# A nanobody against a DUF3775 protein

A tyrosine on one of the target's helices lies against the nanobody's first two binding loops, with a tryptophan nearby and an acidic stretch facing the third loop. The target is a DUF3775 domain-containing protein from a Rhodospirillaceae bacterium, possibly a single domain of it. All structures and outcomes here are computed predictions, not measurements.

Target: MFEIDADKIGFIITKARELETHEVAVEFDHGDDLSREQIDTPSETVTEDDREEDATYEELRSWINAINDDDQCQIVALAWIGRGDFSVDEWAEALGTARQQHNDRTAEYLLGMPLLPNYLEDGLSQFGQSYDN

Starting nanobody: QVQLQESGGGLVQAGGSLRLSCAASGTESGIFRMGWYRQAPGKEREFVAAIEFGLMTHYADSVKGRFTISRDNAKNTVYLQMNSLKPEDTAVYYCAVKLLYRFRRRYYLYWGQGTQVTVSS

Predicted complex (target, then binder):
């Protein structure tokens, strides 16, 4: 059963949406042409907007890294349910997979999902949960 | 700076097997997703398989049950085990790697040069 505090999920959703005020890349899925995604080379020049996004990204990455490993795994499993990789009835399988794959790069993995806040919100909704902002 | 080294293609008879490999180097960030696409002569490039977070896998319907993707995180290498090969699997197979840049709106997608797979009857 889903046990993580929904307010922790809400914090991630809120902070990740601060990053979403910029353009979001199309997620990989089966059958889609990868060449359609926005592709940039790394910028050697850091702008003021880049510094603000970098600070927000690092704050959220550090926050996720600081919560316990089991909560990190539940966040990953919840995101997978919201993305449609697992159904809500498959929570045990999703959580077990997240635990098996857990490592010290989990925050980076989560933040690499373009639609993470949408996935987490959809996941919470499937469990009948809501969060205080 | 990111370099993708593909290997394992070749000529094989129908019903046979091949294992493709793609090693990624030159990345400072963790690789988010690795995968394979293919392009047959005269056709659009199409998705084959992808793996993220070590075990989360995705497959095109046309290869489900015959192909298996796996990843060695220590080597930043993805493998595609292709079994029960059919002539319609003949194509150039491309490795693709998606990296997360520090800023979320800047995603970098890298392609390998491709490796030919030819399945004869």
């Amino acid at each position: 059963m889903f046990e993580i505090d929904a307010d922790k999920i809400g914090f991630i959703i809120t902070k990740a949406r601060e990053l979403e005020t910029h353009e979001v890349a199309v997620e990989f899925d089966h059958g889609d042409d990868l060449s359609r995604e926005q592709i940039d080379t790394p910028s050697e020049t850091v702008t003021e907007d880049d510094r603000e996004e970098d600070a927000t990204y690092e704050e959220l990455r550090s926050w996720i890294n600081a919560i316990n490993d089991d909560d990190q795994c539940q966040i990953v499993a919840l995101a997978w349910i919201g993305r449609g990789d697992f159904s809500v009835d498959e929570w045990a399988e999703a959580l077990g997979t997240a635990r098996q794959q857990h490592n010290d790069r989990t925050a980076e993995y989560l933040l690499g999902m373009p639609l993470l806040p949408n996935y987490l919100e959809d996941g919470l909704s499937q469990f009948g949960q809501s969060y205080d902002n | 700076q990111v370099q993708l080294q593909e290997s394992g293609g070749g000529l094989v008879q129908a019903g046979g097997s091949l294992r493709l490999s793609c090693a990624a180097s030159g990345t400072e960030s963790g690789i988010f997703r690795m995968g394979w696409y293919r392009q047959a002569p005269g056709k659009e490039r199409e998705f084959v398989a992808a793996i993220e977070f070590g075990l989360m896998t995705h497959y095109a319907d046309s290869v489900k049950g015959r192909f298996t993707i796996s990843r060695d995180n220590a080597k930043n290498t993805v493998y595609l085990q292709m079994n029960s090969l059919k002539p319609e699997d003949t194509a150039v197979y491309y490795c693709a790697v998606k990296l997360l840049y520090r800023f979320r709106r800047r995603y970098y997608l890298y392609w390998g040069q491709g490796t030919q797979v030819t399945v004869s009857s």

Numbering is sequential along each chain, not by an antibody scheme. Mutated residues belong to the binder, and the residues they contact belong to the target. Each variant is built on and compared with the working design, the best so far.

## Glu52Asp/Leu55Met/Arg104Val

In CDR2, Glu52 forms a salt bridge with Arg83, and Leu55 lies against Gln100 and Gln101. In CDR3, Arg104 touches Leu19 and Tyr57 and hydrogen-bonds to the backbone of Met113 and Pro114.

The variant ranks worse and cannot be placed reliably. Shorter side chains at 52 and 104 may fail to reach their partners.

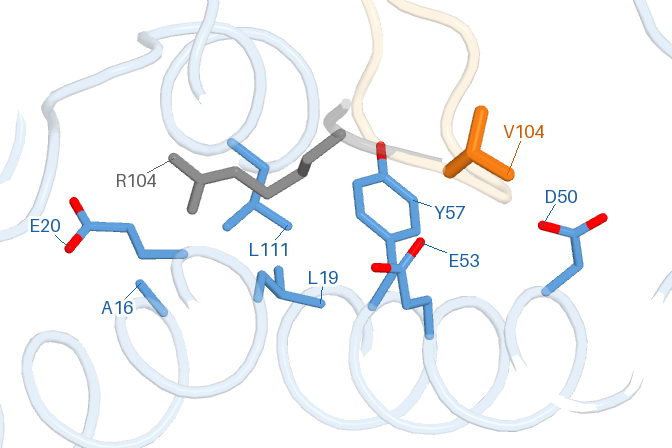
Arg104Val, overlaid on the earlier pose near target Leu19, Glu53 and Tyr57, with the old side chain gray, the new orange and the target blue. Each close-up shows one of several predicted models, with close polar atoms joined by dashes; the text counts only contacts that most of the models share.

## Met56Arg/Lys98Leu/Arg102Tyr/Phe103Tyr

Met56 in CDR2 rests on Trp80, Asp85 and Phe86. In CDR3, Lys98 touches Phe28, Arg102 pairs with Asp54 and Glu58, and Phe103 contacts Asp50 and Asp54.

Predicted affinity is lower, and no dependable pose emerges. Adding charge beside the aromatic rings or removing it beside the acids could be responsible.

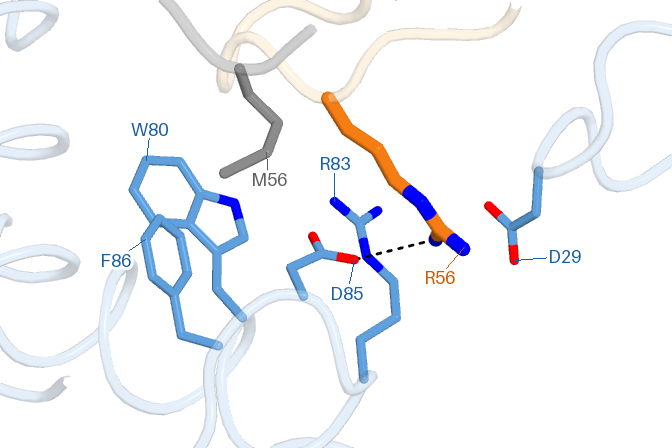
Met56Arg near target Trp80, Arg83 and Phe86.

## Gly30Asp/Gly54Leu

Gly30 in CDR1 only grazes Arg105, as Gly54 in CDR2 does Gln101.

This variant ranks better and becomes the working design. In a shifted pose, Asp30 forms a salt bridge with target Arg105, and Leu54 reaches Val76 and Tyr109. Supplying a complementary charge and a nonpolar side chain apparently outweighs the loss of binder Arg104's backbone bonds.

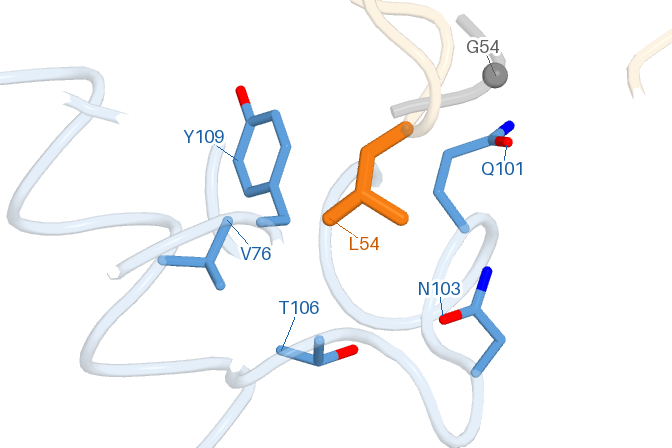
Gly54Leu among target Val76, Gln101 and Tyr109.

## Arg33Leu/Met56Ile/Tyr107Gln/Leu109Arg

Arg33 in CDR1 has no lasting partner, while Met56 covers Trp80, Asp85 and Phe86. In CDR3, Tyr107 contacts Glu23, Phe28, Gly112 and Pro114, and Leu109 touches Phe28 and Leu34.

Predicted affinity is higher, and all four mutations are kept. The pose moves: Leu33 meets Phe28, Ile56 retains Trp80, and binder Leu54 gains Trp80. Gln107 and Arg109 make only glancing contact, so the benefit may lie in the rearranged hydrophobic packing.

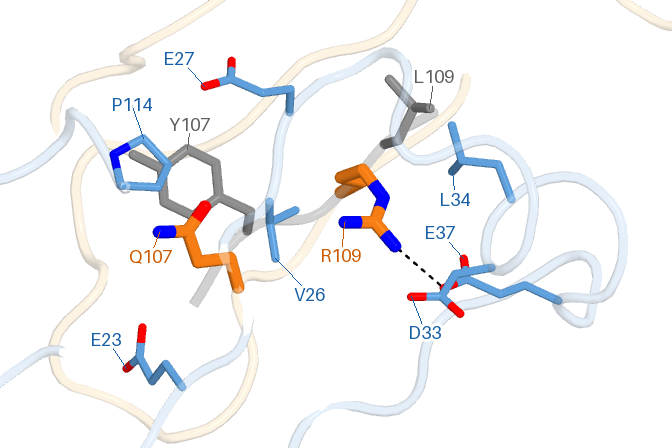
Tyr107Gln/Leu109Arg near target Glu23, Leu34 and Pro114.

## Phe53Leu/Leu55Gly/Tyr108Arg

In CDR2, Phe53 lies on Arg105 and Tyr109, and Leu55 on Gln101. Tyr108 in CDR3 touches Thr41 and Pro42.

The trio ranks better and is carried forward. Leu53 keeps Tyr109, Gly55 hardly reaches Gln101, and Arg108 keeps Pro42. Less bulk in CDR2 may let the loop settle, since binder Leu54 regains Val76 as the pose shifts.

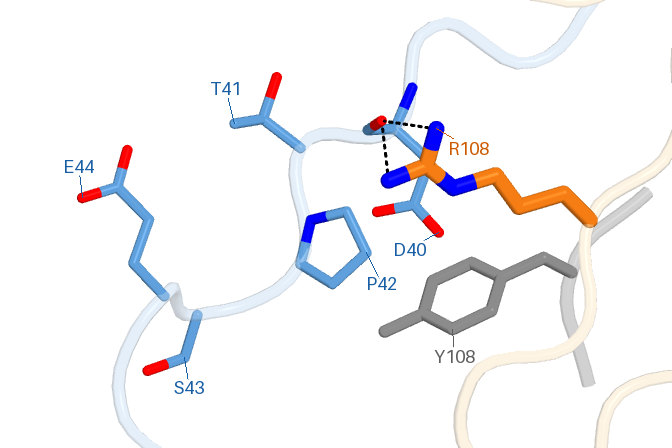
Tyr108Arg beside target Thr41 and Pro42.

## Phe32Pro/Arg102Gln/Arg106Tyr

Phe32 in CDR1 sits against Phe28, Tyr109 and Gly112. Arg102 pairs with Asp54 and Glu58. Arg106, also in CDR3, pairs with Asp50 and bonds to the backbone of Ser43 and Thr45.

Predicted affinity is far lower. Pro32 loses contact, Gln102 merely brushes Pro42, and Tyr106 lies on Ile39 and Pro42. Aromatic packing and salt bridges vanish together, and either loss could matter.

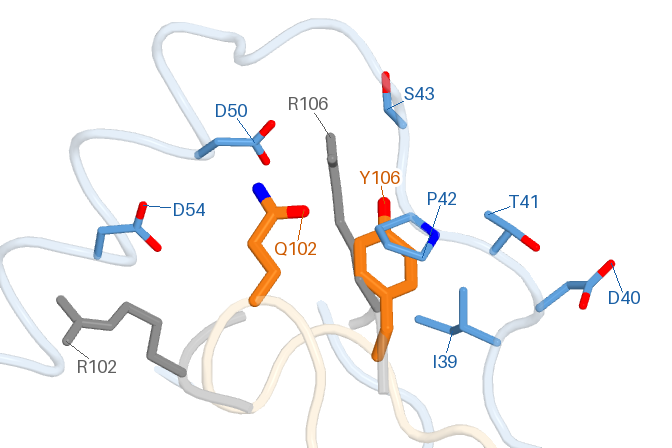
Arg106Tyr/Arg102Gln near target Pro42, Asp50 and Asp54.

## Leu53Tyr/Arg106Asn

Leu53 touches Tyr109, while Arg106 engages Asp50 and the Pro42 loop.

The ranking is about the same, and the working design stays. Tyr53 adds Asn103 and Arg105, whereas Asn106 only skims Ser43. Either binder Arg106 contributes little or the tyrosine compensates.

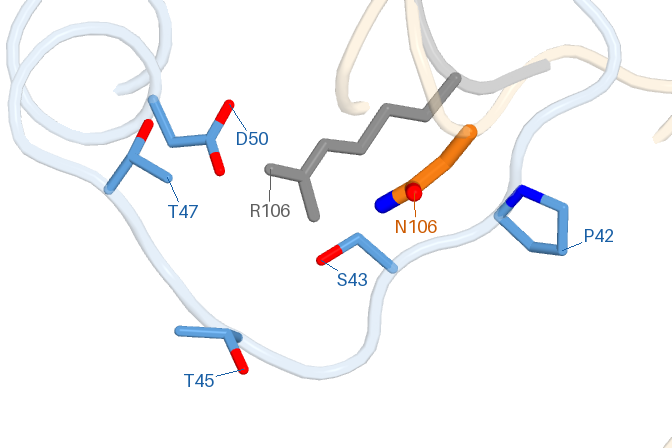
Arg106Asn beside target Ser43, Thr45 and Asp50.

## Phe32Tyr/His58Lys/Phe103Gly

Phe32 contacts Phe28, Tyr109 and Gly112. His58 in CDR2 just reaches Asp85, and Phe103 lies on Asp50 and Asp54.

Predicted affinity is essentially unchanged, and nothing is adopted. Tyr32 keeps Tyr109 and Gly112, Lys58 forms a salt bridge with Asp85, and Gly103 gives up most contact. The new charge pair may offset these losses and that of binder Arg106's salt bridge.

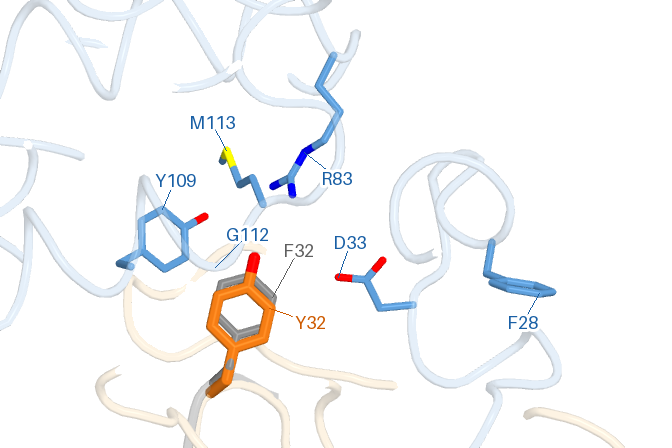
Phe32Tyr near target Phe28, Tyr109 and Gly112.

## Asp30Glu/Ile56Arg

Asp30 pairs with target Arg105, and Ile56 rests on Trp80 and Phe86.

The variant ranks far worse. Glu30 preserves its salt bridge. Arg56 still touches both rings and pairs with Asp85, but brings positive charge close to Arg83. That repulsion is the likelier cause, consistent with the earlier Met56Arg variant.

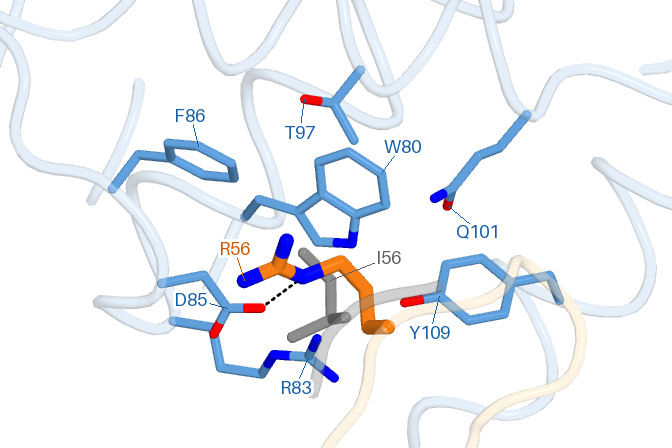
Ile56Arg among target Trp80, Arg83, Asp85 and Phe86.

## Ile56Ala/Leu100Phe/Phe103Tyr/Arg108Ser

Ile56 covers Trp80 and Phe86. In CDR3, Leu100 touches Glu108, Phe103 touches Asp50 and Asp54, and Arg108 touches Pro42.

Predicted affinity is much lower. Phe100 moves to Leu111 and Gly112, and Tyr103 adds Val46, but Ala56 and Ser108 scarcely reach the target. Uncovering the aromatic pair is a plausible cost, though it is not isolated here.

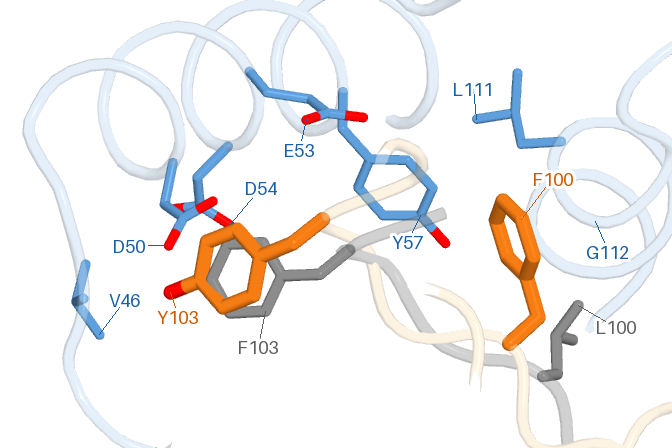
Phe103Tyr/Leu100Phe near target Val46, Asp54 and Leu111.

## Leu54Ile/Phe103His

Leu54 nestles among Val76, Trp80, Gln101 and Tyr109, while Phe103 lies on Asp50 and Asp54.

This pair ranks worse. Ile54, which branches nearer the backbone, misses Val76. His103 hydrogen-bonds to Glu53 and Asp54, but neighboring CDR3 residues lose bonds to the target, so the new ones may be a poor trade.

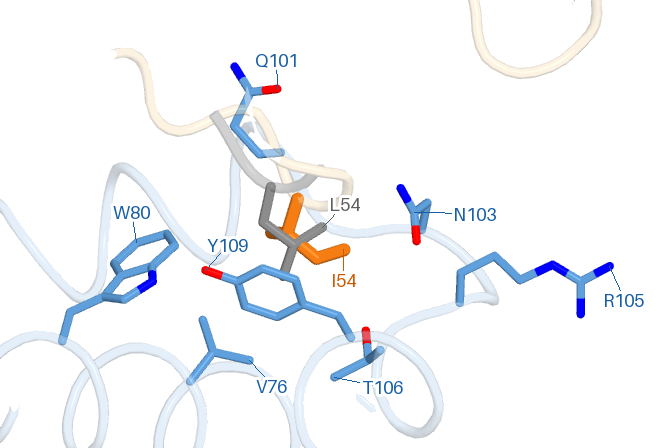
Leu54Ile among target Val76, Trp80 and Tyr109.

## Leu33Gly/Glu52Gln/Leu54Tyr

Leu33 now touches Leu34. Glu52 pairs with Arg83 and hydrogen-bonds to Tyr109, and Leu54 occupies the patch between Val76 and Tyr109.

Predicted affinity is lower. Tyr54 keeps the leucine's contacts and adds a hydrogen bond to Thr106. Gly33 nearly loses Leu34, however, and Gln52 offers Arg83 only a neutral hydrogen bond. The missing charge or the lost packing could explain the decline.

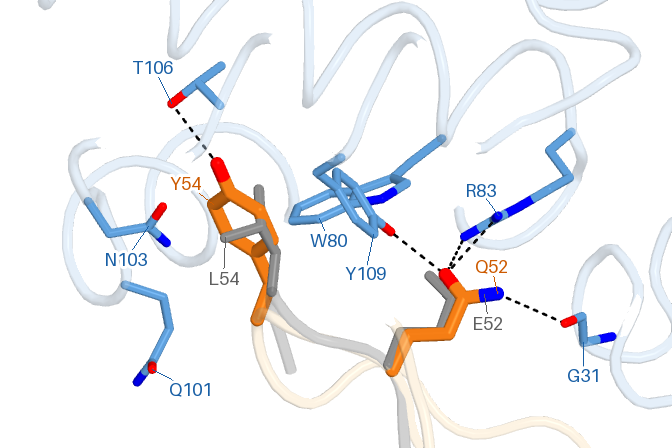
Leu54Tyr/Glu52Gln near target Arg83, Thr106 and Tyr109.

## Leu33Glu/Leu54Ile/Arg106Tyr

Leu33 contacts Leu34, Leu54 sits by Val76 and Trp80, and Arg106 engages Asp50 and the Pro42 loop.

The variant ranks about level and is not retained. Glu33 and Tyr106 have no stable partners, and Ile54 keeps only Trp80 and Tyr109. New contacts from binder Leu53 and Phe47 in the shifted pose may compensate. Neither Leu54Ile nor Arg106Tyr, it seems, is always costly.

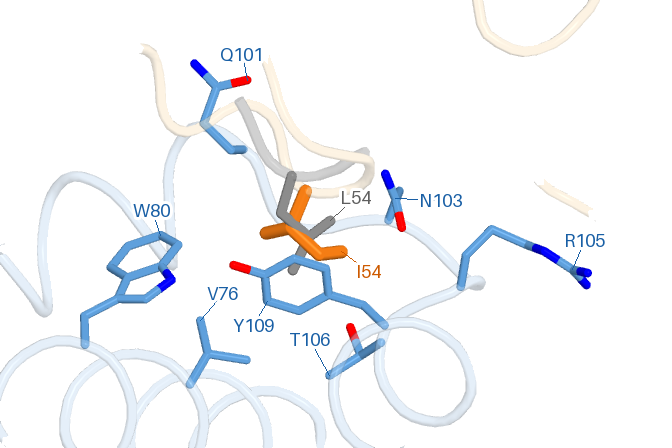
Leu54Ile near target Trp80, Gln101 and Tyr109.

## His58Tyr/Lys98Glu/Arg109Asp

His58 grazes Asp85 and Lys98 grazes Phe28, while Arg109 lies against Leu34.

Predicted affinity hardly changes, so the working design stands. Tyr58 hydrogen-bonds to Arg83, and neither new acid finds a partner. Tolerance of both charge reversals suggests that these positions are peripheral in this design.

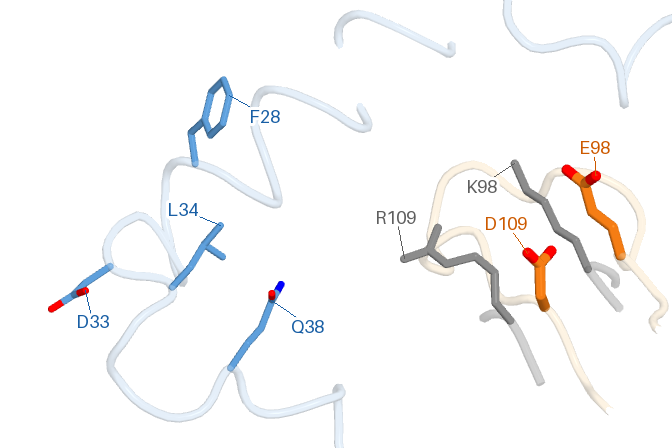
Arg109Asp/Lys98Glu near target Phe28 and Leu34.

## Phe32Ile/Leu53Ile

Phe32 lies against Phe28, Tyr109 and Gly112, and Leu53 also touches Tyr109.

The result ranks far worse. Ile53 keeps its contact, but Ile32 makes none that lasts. Taken with the proline and tyrosine variants, this suggests that position 32 needs an aromatic ring, with hydrophobicity alone being insufficient.

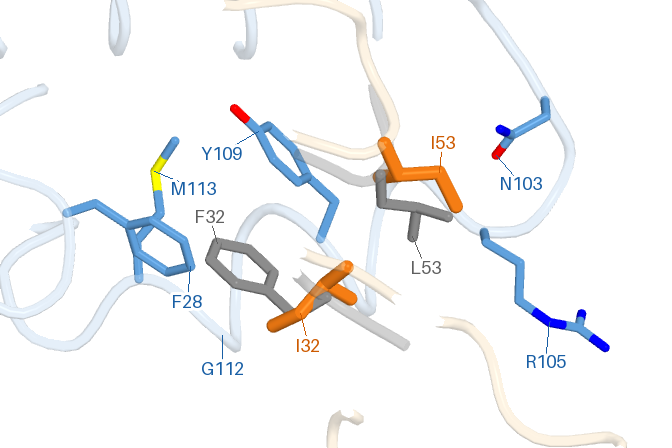
Leu53Ile/Phe32Ile near target Phe28, Tyr109 and Gly112.

## Phe32Leu/Leu54Thr/Ala96Lys/Arg104Ser

Phe32 and Leu54 both contact Tyr109. Ala96, at the base of CDR3, brushes Leu34. Arg104 touches Leu19 and hydrogen-bonds with Glu53, Met113 and Pro114.

Predicted affinity is far lower, with no trustworthy pose. Several well-engaged side chains shrink at once, so the cause cannot be assigned.

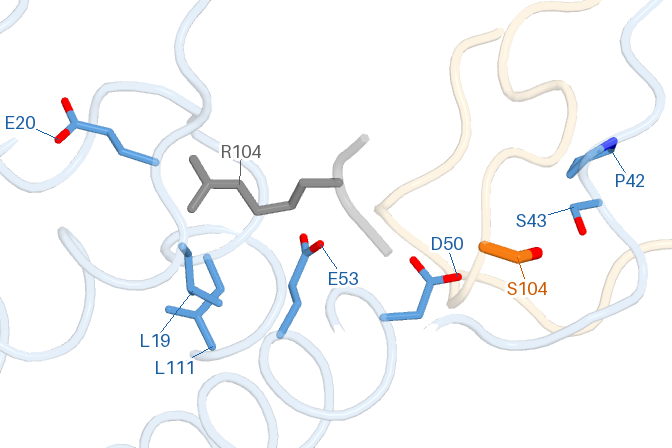
Arg104Ser, overlaid on the earlier pose near target Leu19, Asp50 and Glu53.

## Ser29Phe/His58Lys/Phe103Gly

Ser29 in CDR1 has no regular partner, His58 skims Asp85, and Phe103 lies on Asp50 and Asp54.

The variant ranks better and becomes the working design. Lys58 pairs with Asp85. Gly103 barely reaches Asp54, but in the shifted pose binder Tyr101 bonds to that acid and lies on Tyr57. Phe29 makes no steady contact. The same changes at 58 and 103 were neutral alongside Phe32Tyr, so the gain may depend on keeping Phe32 or on an indirect effect of Phe29.

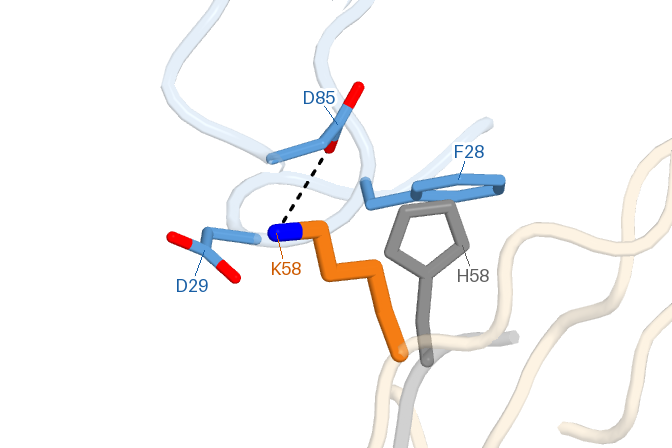
His58Lys near target Phe28, Asp29 and Asp85.

## Leu33Phe/Leu100Gly

Leu33 now rests on Phe28, and Leu100 on Arg105 and Glu108.

Predicted affinity is lower. Phe33 switches to Leu34, and Gly100 loses contact. The pose shifts, bringing binder Asp30 close to target Glu108 and breaking binder Arg104's salt bridge with Glu53. The leucines may help hold these charges in register.

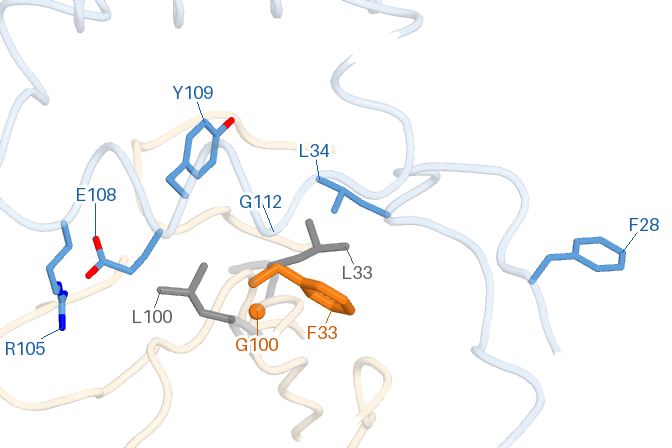
Leu33Phe/Leu100Gly near target Phe28, Leu34 and Glu108.

## What the target wants

The best design overall is the Ser29Phe/His58Lys/Phe103Gly variant, which also carries Gly30Asp/Gly54Leu, Arg33Leu/Met56Ile/Tyr107Gln/Leu109Arg and Phe53Leu/Leu55Gly/Tyr108Arg. It ranks far better than the start, and its interface is predicted with confidence.

Final nanobody: QVQLQESGGGLVQAGGSLRLSCAASGTEFDIFLMGWYRQAPGKEREFVAAIELLGITKYADSVKGRFTISRDNAKNTVYLQMNSLKPEDTAVYYCAVKLLYRGRRRQRRYWGQGTQVTVSS

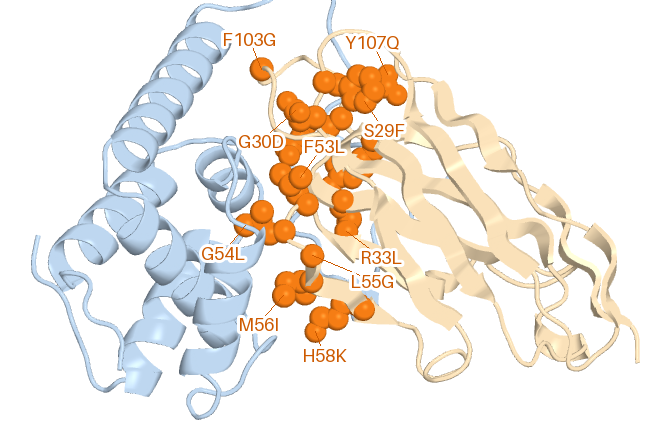
The final complex, with the target pale blue, the binder pale orange and the changed side chains as orange spheres.

Because mutations came in groups, preferences at single positions are inferences. The predictions favor a hydrophobic core around target Tyr109 and Trp80, built from an aromatic ring at binder position 32, leucine at 54 and a sizeable uncharged residue such as isoleucine at 56. Leucines at 33, 53 and 100 extend this packing.

Around the core, they favor matched charges. Binder Asp30 and Glu52 meet target Arg105 and Arg83, binder Lys58 meets Asp85, and the binder's Arg104 and Arg105 face the acidic helix around Asp50. Basic residues at binder positions 98, 108 and 109 end up pairing with target Glu23, though 98 and 109 tolerated acids earlier, and position 106 also appears permissive.

The changes to avoid, according to the predictions, are removing the ring at 32, placing arginine or alanine at 56, shortening Arg104, altering Glu52 and cutting Leu33 or Leu100 back to glycine.